# Nanobody edits against a Planctomycetia penicillinase repressor

The surface covered by this nanobody combined several parts of the target, a penicillinase repressor from Planctomycetia: a stretch of β-sheet, the loops around it, a neighbouring helical face and the start of the chain. It mixed hydrophobic side chains with charged ones and exposed backbone. All structures and outcomes here were computed, and no affinity was measured.

Target sequence, possibly one domain of the protein: MPEIDIDVTDTELSVLEILWAHPEGIAVREIVLKLYGRHEHSLHGGVKSFLDRLLEKGLVAVDKSGFAHRFSAVLDRQEFVGLQLKKMAESHFGGSLAPMLLSLVDQVKLSEKQRASIEKIIKNIKD

Starting nanobody: QVQLQESGGGLEQPGGSLRLSCATSGVTSNPPPLGWYRQAPGKQRELVATFVNGRRKVYADFVEGRFTISRDNAKNTVYLQMNGLRPEDTAVYYCHALIFNFLDFDLENYWGQGTQVTVSS

The two are predicted to dock like this:
């Protein structure tokens, strides 16, 4: 059974952001360029290490059929963020997304109309 | 509701071919990771080939170019063409989908019942 581990470092998330922008897959050389603005062989090993950790977490897949290995995200951004929100709700709100989201709404400066609209949407969320 | 039904397994000789089919239903408009895993007796289930988000095909190293994953969206079916079969390919082959449920924000694994592939030694 495939296991997905969404617990990522800031650097691993930066790599995922690049992969989400390239749904057809992207090679290590291009990832280095996008992360650092330049390509140096010394940076290649670091990026490969981030990709290896993301592979172990089930968040990245690799296509080894070409000269350069090409990497793709397994989940799209919306799916990943949804899992992060659920995990936060489990950790701090007893697994309930609605109380967590209402807590956020209370902390944001909203007009009465914006607040009412958002709270209606939140009430339709199933726990 | 998501349903996955495999077919096409059977007994083959080394070097032979089989084509596995997985009929899908209930899969939403964003194609999820959808593909094939296998499990030999006493071993862990392992990836064979899958589509991932963004239409990329991914193959396990042991495939060595012998298998091809494809799909027909009009028929809601994914295929695994298996050529150059070897005795070590003997396993139950499962269709698999990894689907995010937006109602409860959960990631769900869906499996078919499996189809047996046996390659004689």
């Amino acid at each position: 059974m495939p296991e997905i581990d969404i617990d990522v470092t800031d650097t691993e998330l930066s790599v995922l952001e690049i992969l989400w922008a390239h749904p057809e897959g992207i090679a290590v050389r291009e990832i280095v360029l996008k992360l650092y603005g330049r390509h140096e062989h010394s940076l290649h090993g670091g990026v490969k290490s981030f990709l290896d950790r993301l592979l172990e977490k089930g968040l990245v897949a690799v296509d080894k059929s070409g000269f350069a290995h090409r990497f793709s995200a397994v989940l799209d951004r919306q799916e990943f963020v949804g899992l992060q929100l659920k995990k936060m709700a489990e950790s701090h709100f007893g697994g309930s997304l609605a109380p967590m989201l209402l807590s956020l709404v209370d902390q944001v400066k909203l007009s009465e109309k914006q607040r009412a609209s958002i709270e209606k949407i939140i009430k339709n969320i199933k726990d | 509701q998501v349903q996955l039904q495999e077919s096409g397994g059977g007994l083959e000789q080394p070097g032979g071919s089989l084509r596995l089919s997985c009929a899908t239903s209930g899969v939403t408009s964003n194609p999820p990771p959808l593909g094939w895993y296998r499990q030999a007796p006493g071993k862990q289930r392992e990836l064979v080939a899958t589509f991932v988000n963004g239409r990329r095909k991914v193959y396990a190293d042991f495939v060595e170019g012998r298998f091809t994953i494809s799909r027909d969206n009009a028929k809601n079916t994914v295929y695994l063409q298996m050529n150059g079969l070897r005795p070590e390919d003997t396993a139950v082959y499962y269709c698999h989908a990894l689907i995010f449920n937006f109602l409860d924000f959960d990631l769900e694994n869906y499996w078919g019942q499996g189809t047996q592939v046996t390659v004689s030694s």

Residues are numbered sequentially along each chain, with no antibody numbering scheme. Every edit was to the nanobody, and each candidate was compared with the template, meaning the best design up to that point.

## The binding loops

The starting design had no reliable placement on the target, so none of its residues could be assigned contacts. The first candidate, R55Y+F100R, traded a CDR2 arginine for an aromatic ring and a CDR3 ring for an arginine. It was predicted to bind worse. Its position was also uncertain, leaving no contacts to explain the loss.

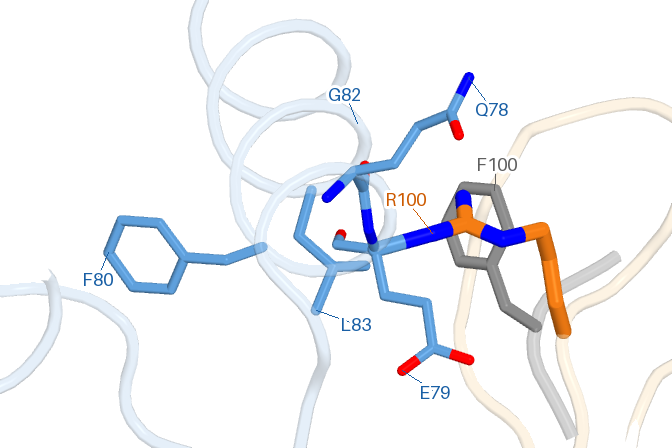
F100R near target Q78, E79 and L83, with the old side chain gray, the new one orange and target residues blue, as in all the close-ups. These views use one predicted model apiece and draw its polar contacts as dashes; the text goes by what most predictions agree on, which may be fewer bonds.

V52P+R56H+F105Y put proline and histidine into CDR2 and added a hydroxyl to a CDR3 ring. The result was expected to be a weaker binder, again without a settled pose. Proline may have constrained CDR2 awkwardly, but its effect could not be separated from the others.

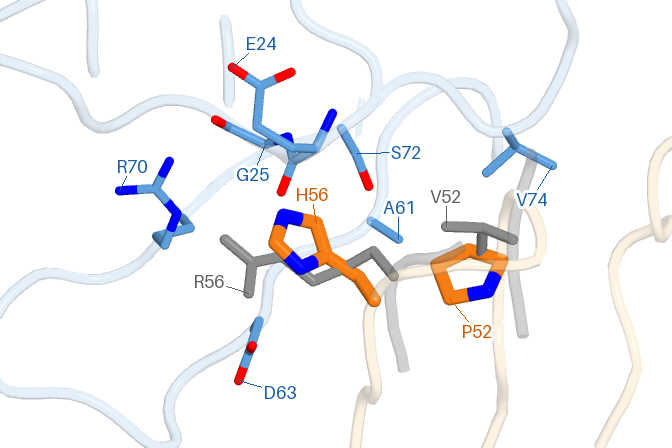
R56H and V52P with target A61, D63, S72 and V74.

Next, G54F+F100M+L107I replaced a flexible CDR2 glycine with a bulky ring and reshaped two hydrophobic CDR3 side chains. This candidate was predicted to bind worse. No dependable interface emerged, so the cause remained unknown.

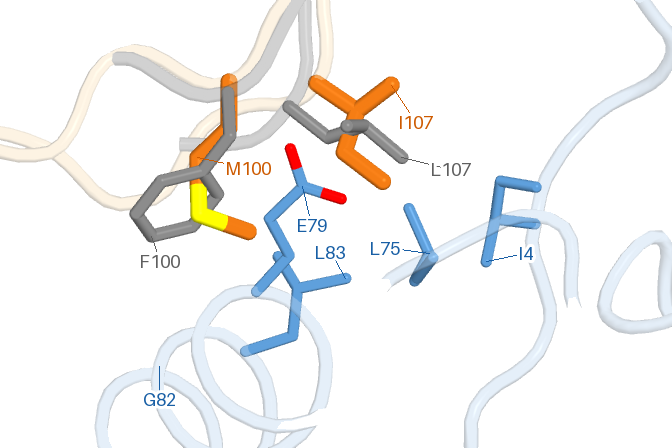
L107I and F100M with target I4, L75, E79 and L83.

R55A+F100Y+D106N removed a positive charge from CDR2 and a negative one from CDR3, while keeping position 100 aromatic. Predicted binding was about the same. With both designs poorly placed, this said little about what the interface would tolerate.

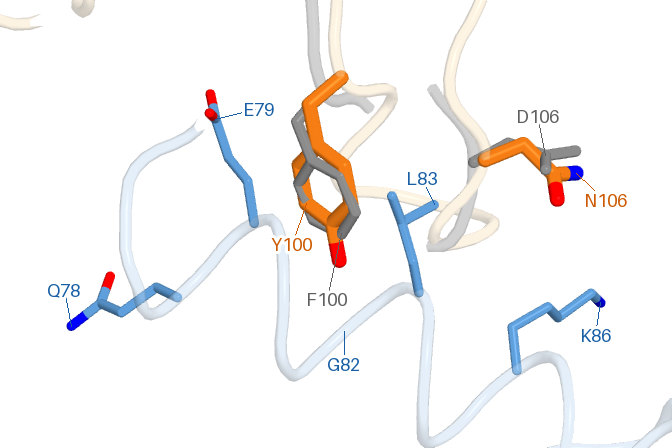
F100Y and D106N with target Q78, E79, L83 and K86.

In F100M+L107R, a CDR3 ring became a flexible chain and a leucine became charged. The candidate was expected to bind more weakly. Arginine is costly to bury, but the pose was too uncertain to show whether that mattered.

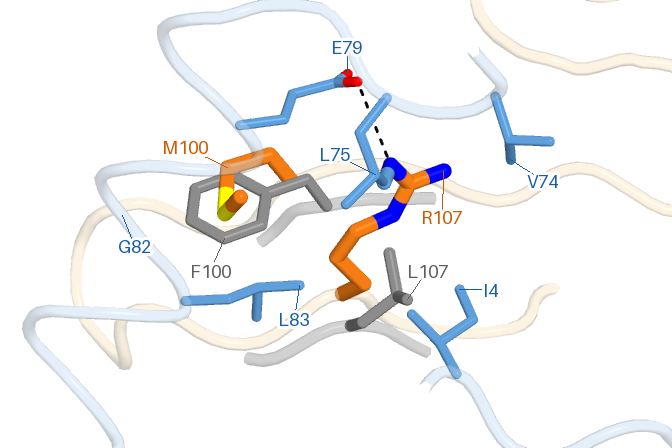
L107R and F100M with target I4, V74, L75 and L83.

F102N alone swapped another CDR3 phenylalanine for a small polar amide. It left predicted binding essentially unchanged. N102 made no consistent contact with the target, and the starting design remained the template.

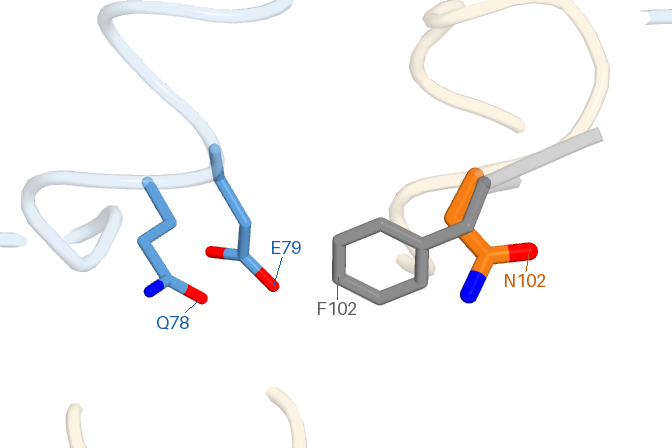
F102N with target Q78 and E79.

P33V+F100P+L107P took a proline out of CDR1 and put two into CDR3. This version was predicted to bind worse, and it found no reliable pose. Prolines restrict the backbone and cannot donate its usual hydrogen bond, which may have distorted CDR3.

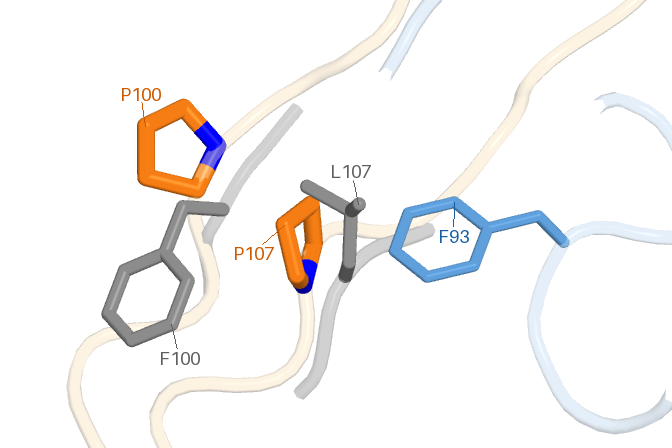
L107P and F100P near target F93, with the old binder superposed on the new pose.

## CDR2 and the sheet, CDR3 and the helices

R56L+K57T replaced adjacent basic residues in CDR2, neither with assignable contacts, by a hydrophobic side chain and a small polar one. The candidate was predicted to bind far better and became the template. L56 lay against target D63 and S72, while T57 only grazed D63. Shorter, uncharged side chains may have let CDR2 settle onto the sheet, whose surroundings included basic K64 and R70. Neither edit was tested alone, so the gain belonged to the pair.

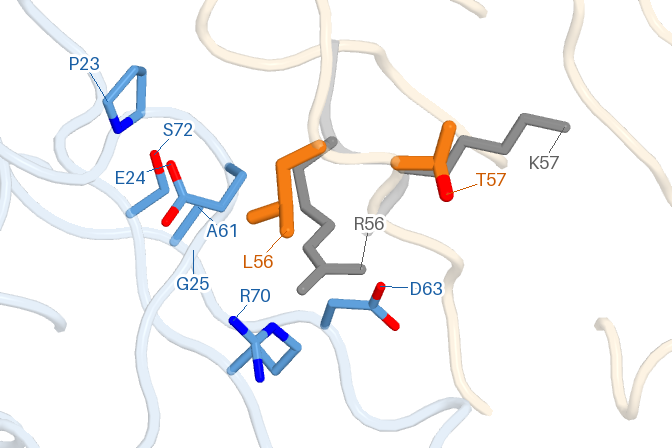
R56L and K57T with target A61, D63, R70 and S72.

N53D+F105L altered both CDR2 and CDR3. In the template, N53 rested on target P23 and hydrogen-bonded to S72 and the backbone of A73, while F105 packed against G82, K86 and L97. The candidate was expected to be a far weaker binder. It no longer had a reliable pose. Aspartate lacks asparagine's hydrogen-bond donor, and leucine offers less flat surface than phenylalanine, so either change could have loosened the interface.

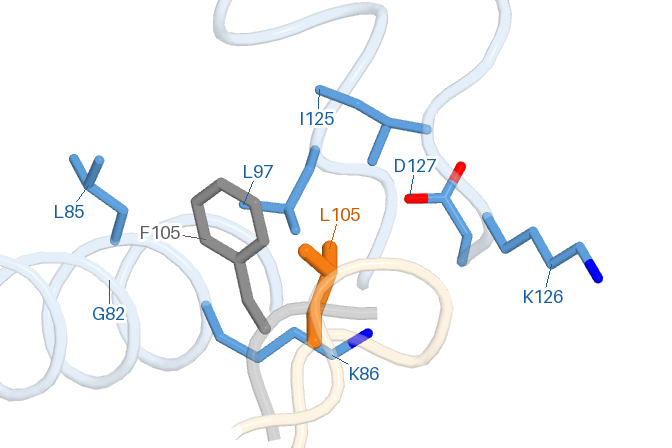
F105L with target G82, K86 and L97, the variant superposed on the earlier design's pose.

N53W+T57Y+L103Y introduced large aromatics at three sites. N53 had the contacts just described, T57 brushed target D63, and L103 shared a backbone-to-backbone hydrogen bond with target K126. Predicted binding was far worse, and the placement became uncertain. Tryptophan probably could not reproduce the compact polar fit of N53, although either tyrosine might also have interfered.

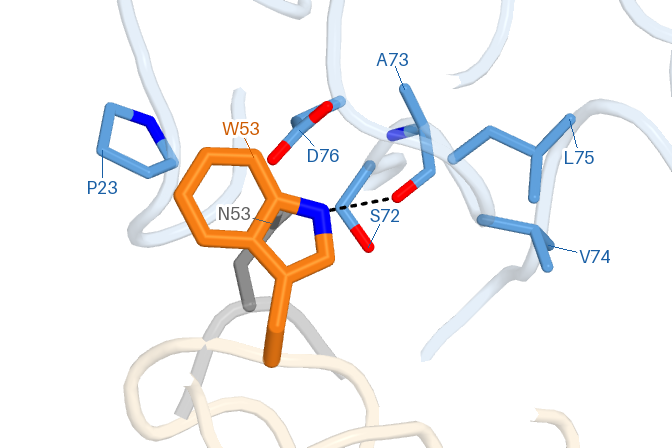
N53W with target P23, S72, A73 and V74.

T57D+F105Y put a negative charge on the residue grazing target D63 and a hydroxyl on the ring lying against G82, K86 and L97. This candidate was predicted to bind far worse. D57 still skimmed D63, and Y105 kept G82 and L97 but lost K86. Elsewhere, the hydrogen bonds from binder N53 to A73 and from L103 to K126 disappeared. New contacts did not compensate: binder Y37 with P2, F102 with Q78, and a hydrogen bond from N53 to the P23 backbone. Repulsion between the aspartates and a poorly accommodated hydroxyl were both plausible causes.

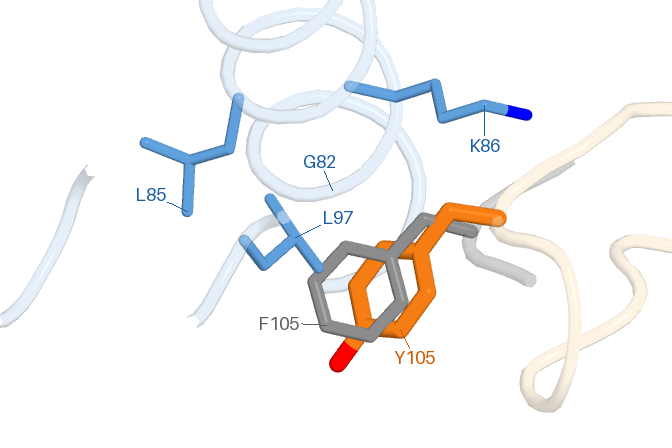
F105Y with target G82, L85, K86 and L97.

R55I changed only the CDR2 arginine that packed against target P23. The candidate was expected to be a stronger binder, and it was carried forward as the template. I55 sat against E24 instead, and nearby binder T57 gained a hydrogen bond to D63. A compact, branched side chain may have seated the loop more closely. Charge pairing alone would not have suggested removing an arginine beside a glutamate. The earlier tyrosine and alanine at this position came with other edits and no settled pose, so they offered no clean comparison.

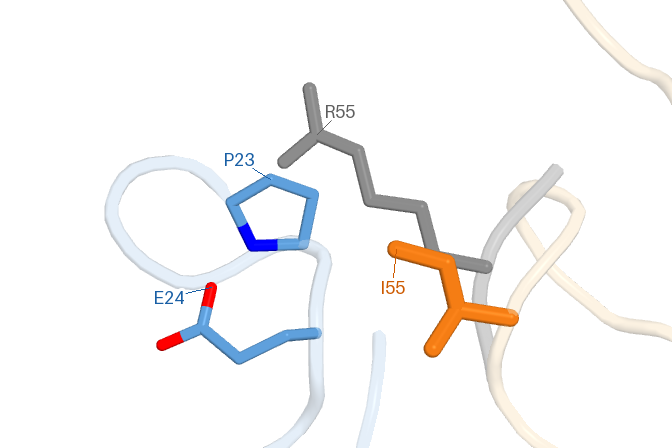
R55I with target P23 and E24.

## CDR1, CDR3 and the surface from V74 to K86

P32K+P33L+F102W replaced two CDR1 prolines and enlarged a CDR3 ring. P32 and F102 had no consistent target contacts, and P33 only just reached V74. The combination was predicted to bind better and became the new template. K32 packed against target V74, L75 and E79 and formed a salt bridge with E79. L33 rested on V74, and W102 lay against Q78 and E79.

The neighbours shifted too. Binder V52 gained packing on V74, and N53 gained a hydrogen bond to its backbone while losing P23 and S72. Framework Y37 moved from target M1 to P2. The improvement probably came from bringing underused positions into contact, though no single edit could be credited.

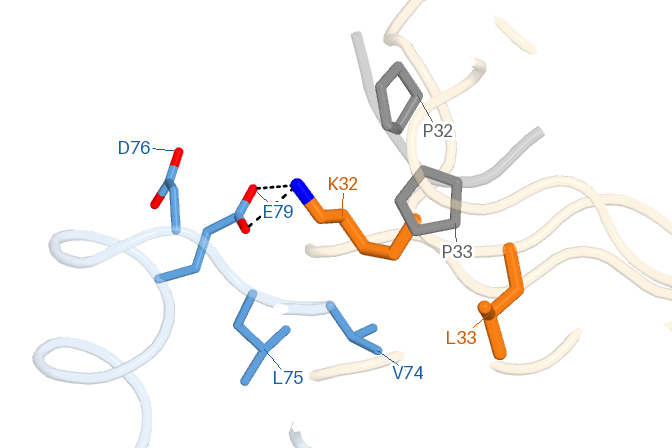
P32K and P33L with target V74, L75, D76 and E79.

D104E lengthened an acidic CDR3 residue whose backbone hydrogen-bonded to target K86. The candidate was expected to bind about as well as the template, which was kept. E104 made the same bond. Because that bond used the binder's backbone, side-chain length probably mattered little.

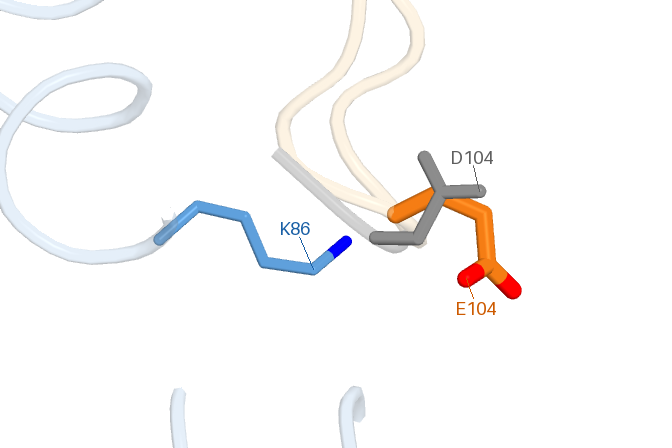
D104E with target K86.

L33F+V58P enlarged the CDR1 leucine resting on target V74 and placed proline at a CDR2 site that lightly touched A61 and V62. It was predicted to bind worse and was not kept. F33 still packed on V74, while P58 brushed only V62. These small contact changes did not clearly explain the loss, which might have reflected crowding by the ring or backbone strain from the proline.

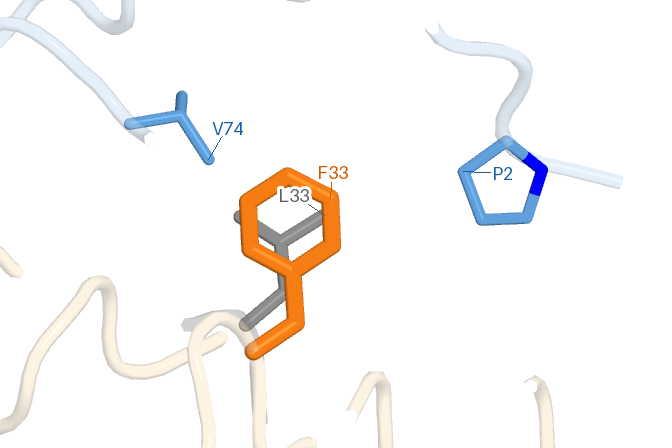
L33F with target P2 and V74.

## The whole interface

The best design was P32K+P33L+R55I+R56L+K57T+F102W. It was predicted to bind far better than the start, with a confidently modelled interface.

Final nanobody: QVQLQESGGGLEQPGGSLRLSCATSGVTSNPKLLGWYRQAPGKQRELVATFVNGILTVYADFVEGRFTISRDNAKNTVYLQMNGLRPEDTAVYYCHALIFNWLDFDLENYWGQGTQVTVSS

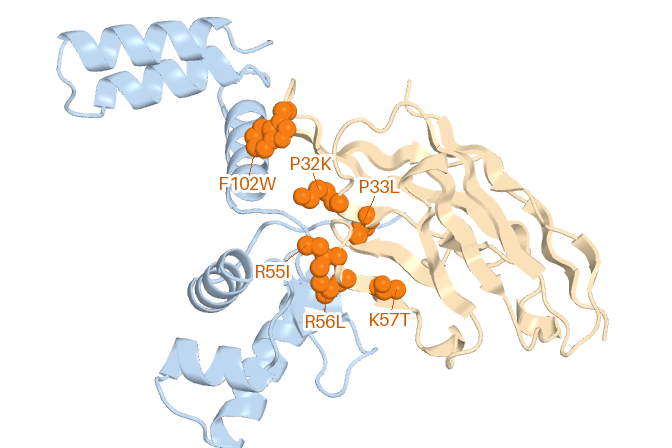
The final complex, with the target pale blue, the binder pale orange and side chains that differ from the start shown as orange spheres.

Along the target's sheet and adjoining loop, the predictions favored a compact, uncharged CDR2. That meant isoleucine at binder position 55 against E24, leucine at 56 against D63 and S72, and threonine at 57, whose backbone bonded to D63. N53 supplied a small polar side chain for the backbone of A73 and V74. Around target V74 and E79, they favored aliphatic packing from V52 and L33, a positive charge at 32 and a broad ring at 102.

The helical face was covered by hydrophobic CDR3 residues: F100 on E79 and L83, F105 on G82 and L97, and L107 on I4, L75 and L83. Position 104 accepted either acid. At the margins, binder Y37, H96, N109 and W111 covered the target's N-terminus, and framework D61 paired with K64. The roles of these marginal contacts were never tested by edits.

The predictions argued against acid or bulk at 53 and 57, replacing F105 or L107, non-aromatic residues at 100, and new prolines in CDR2 or CDR3. All of these warnings came from combined edits, several without a reliable pose, so they apply more firmly to the combinations than to any one substitution.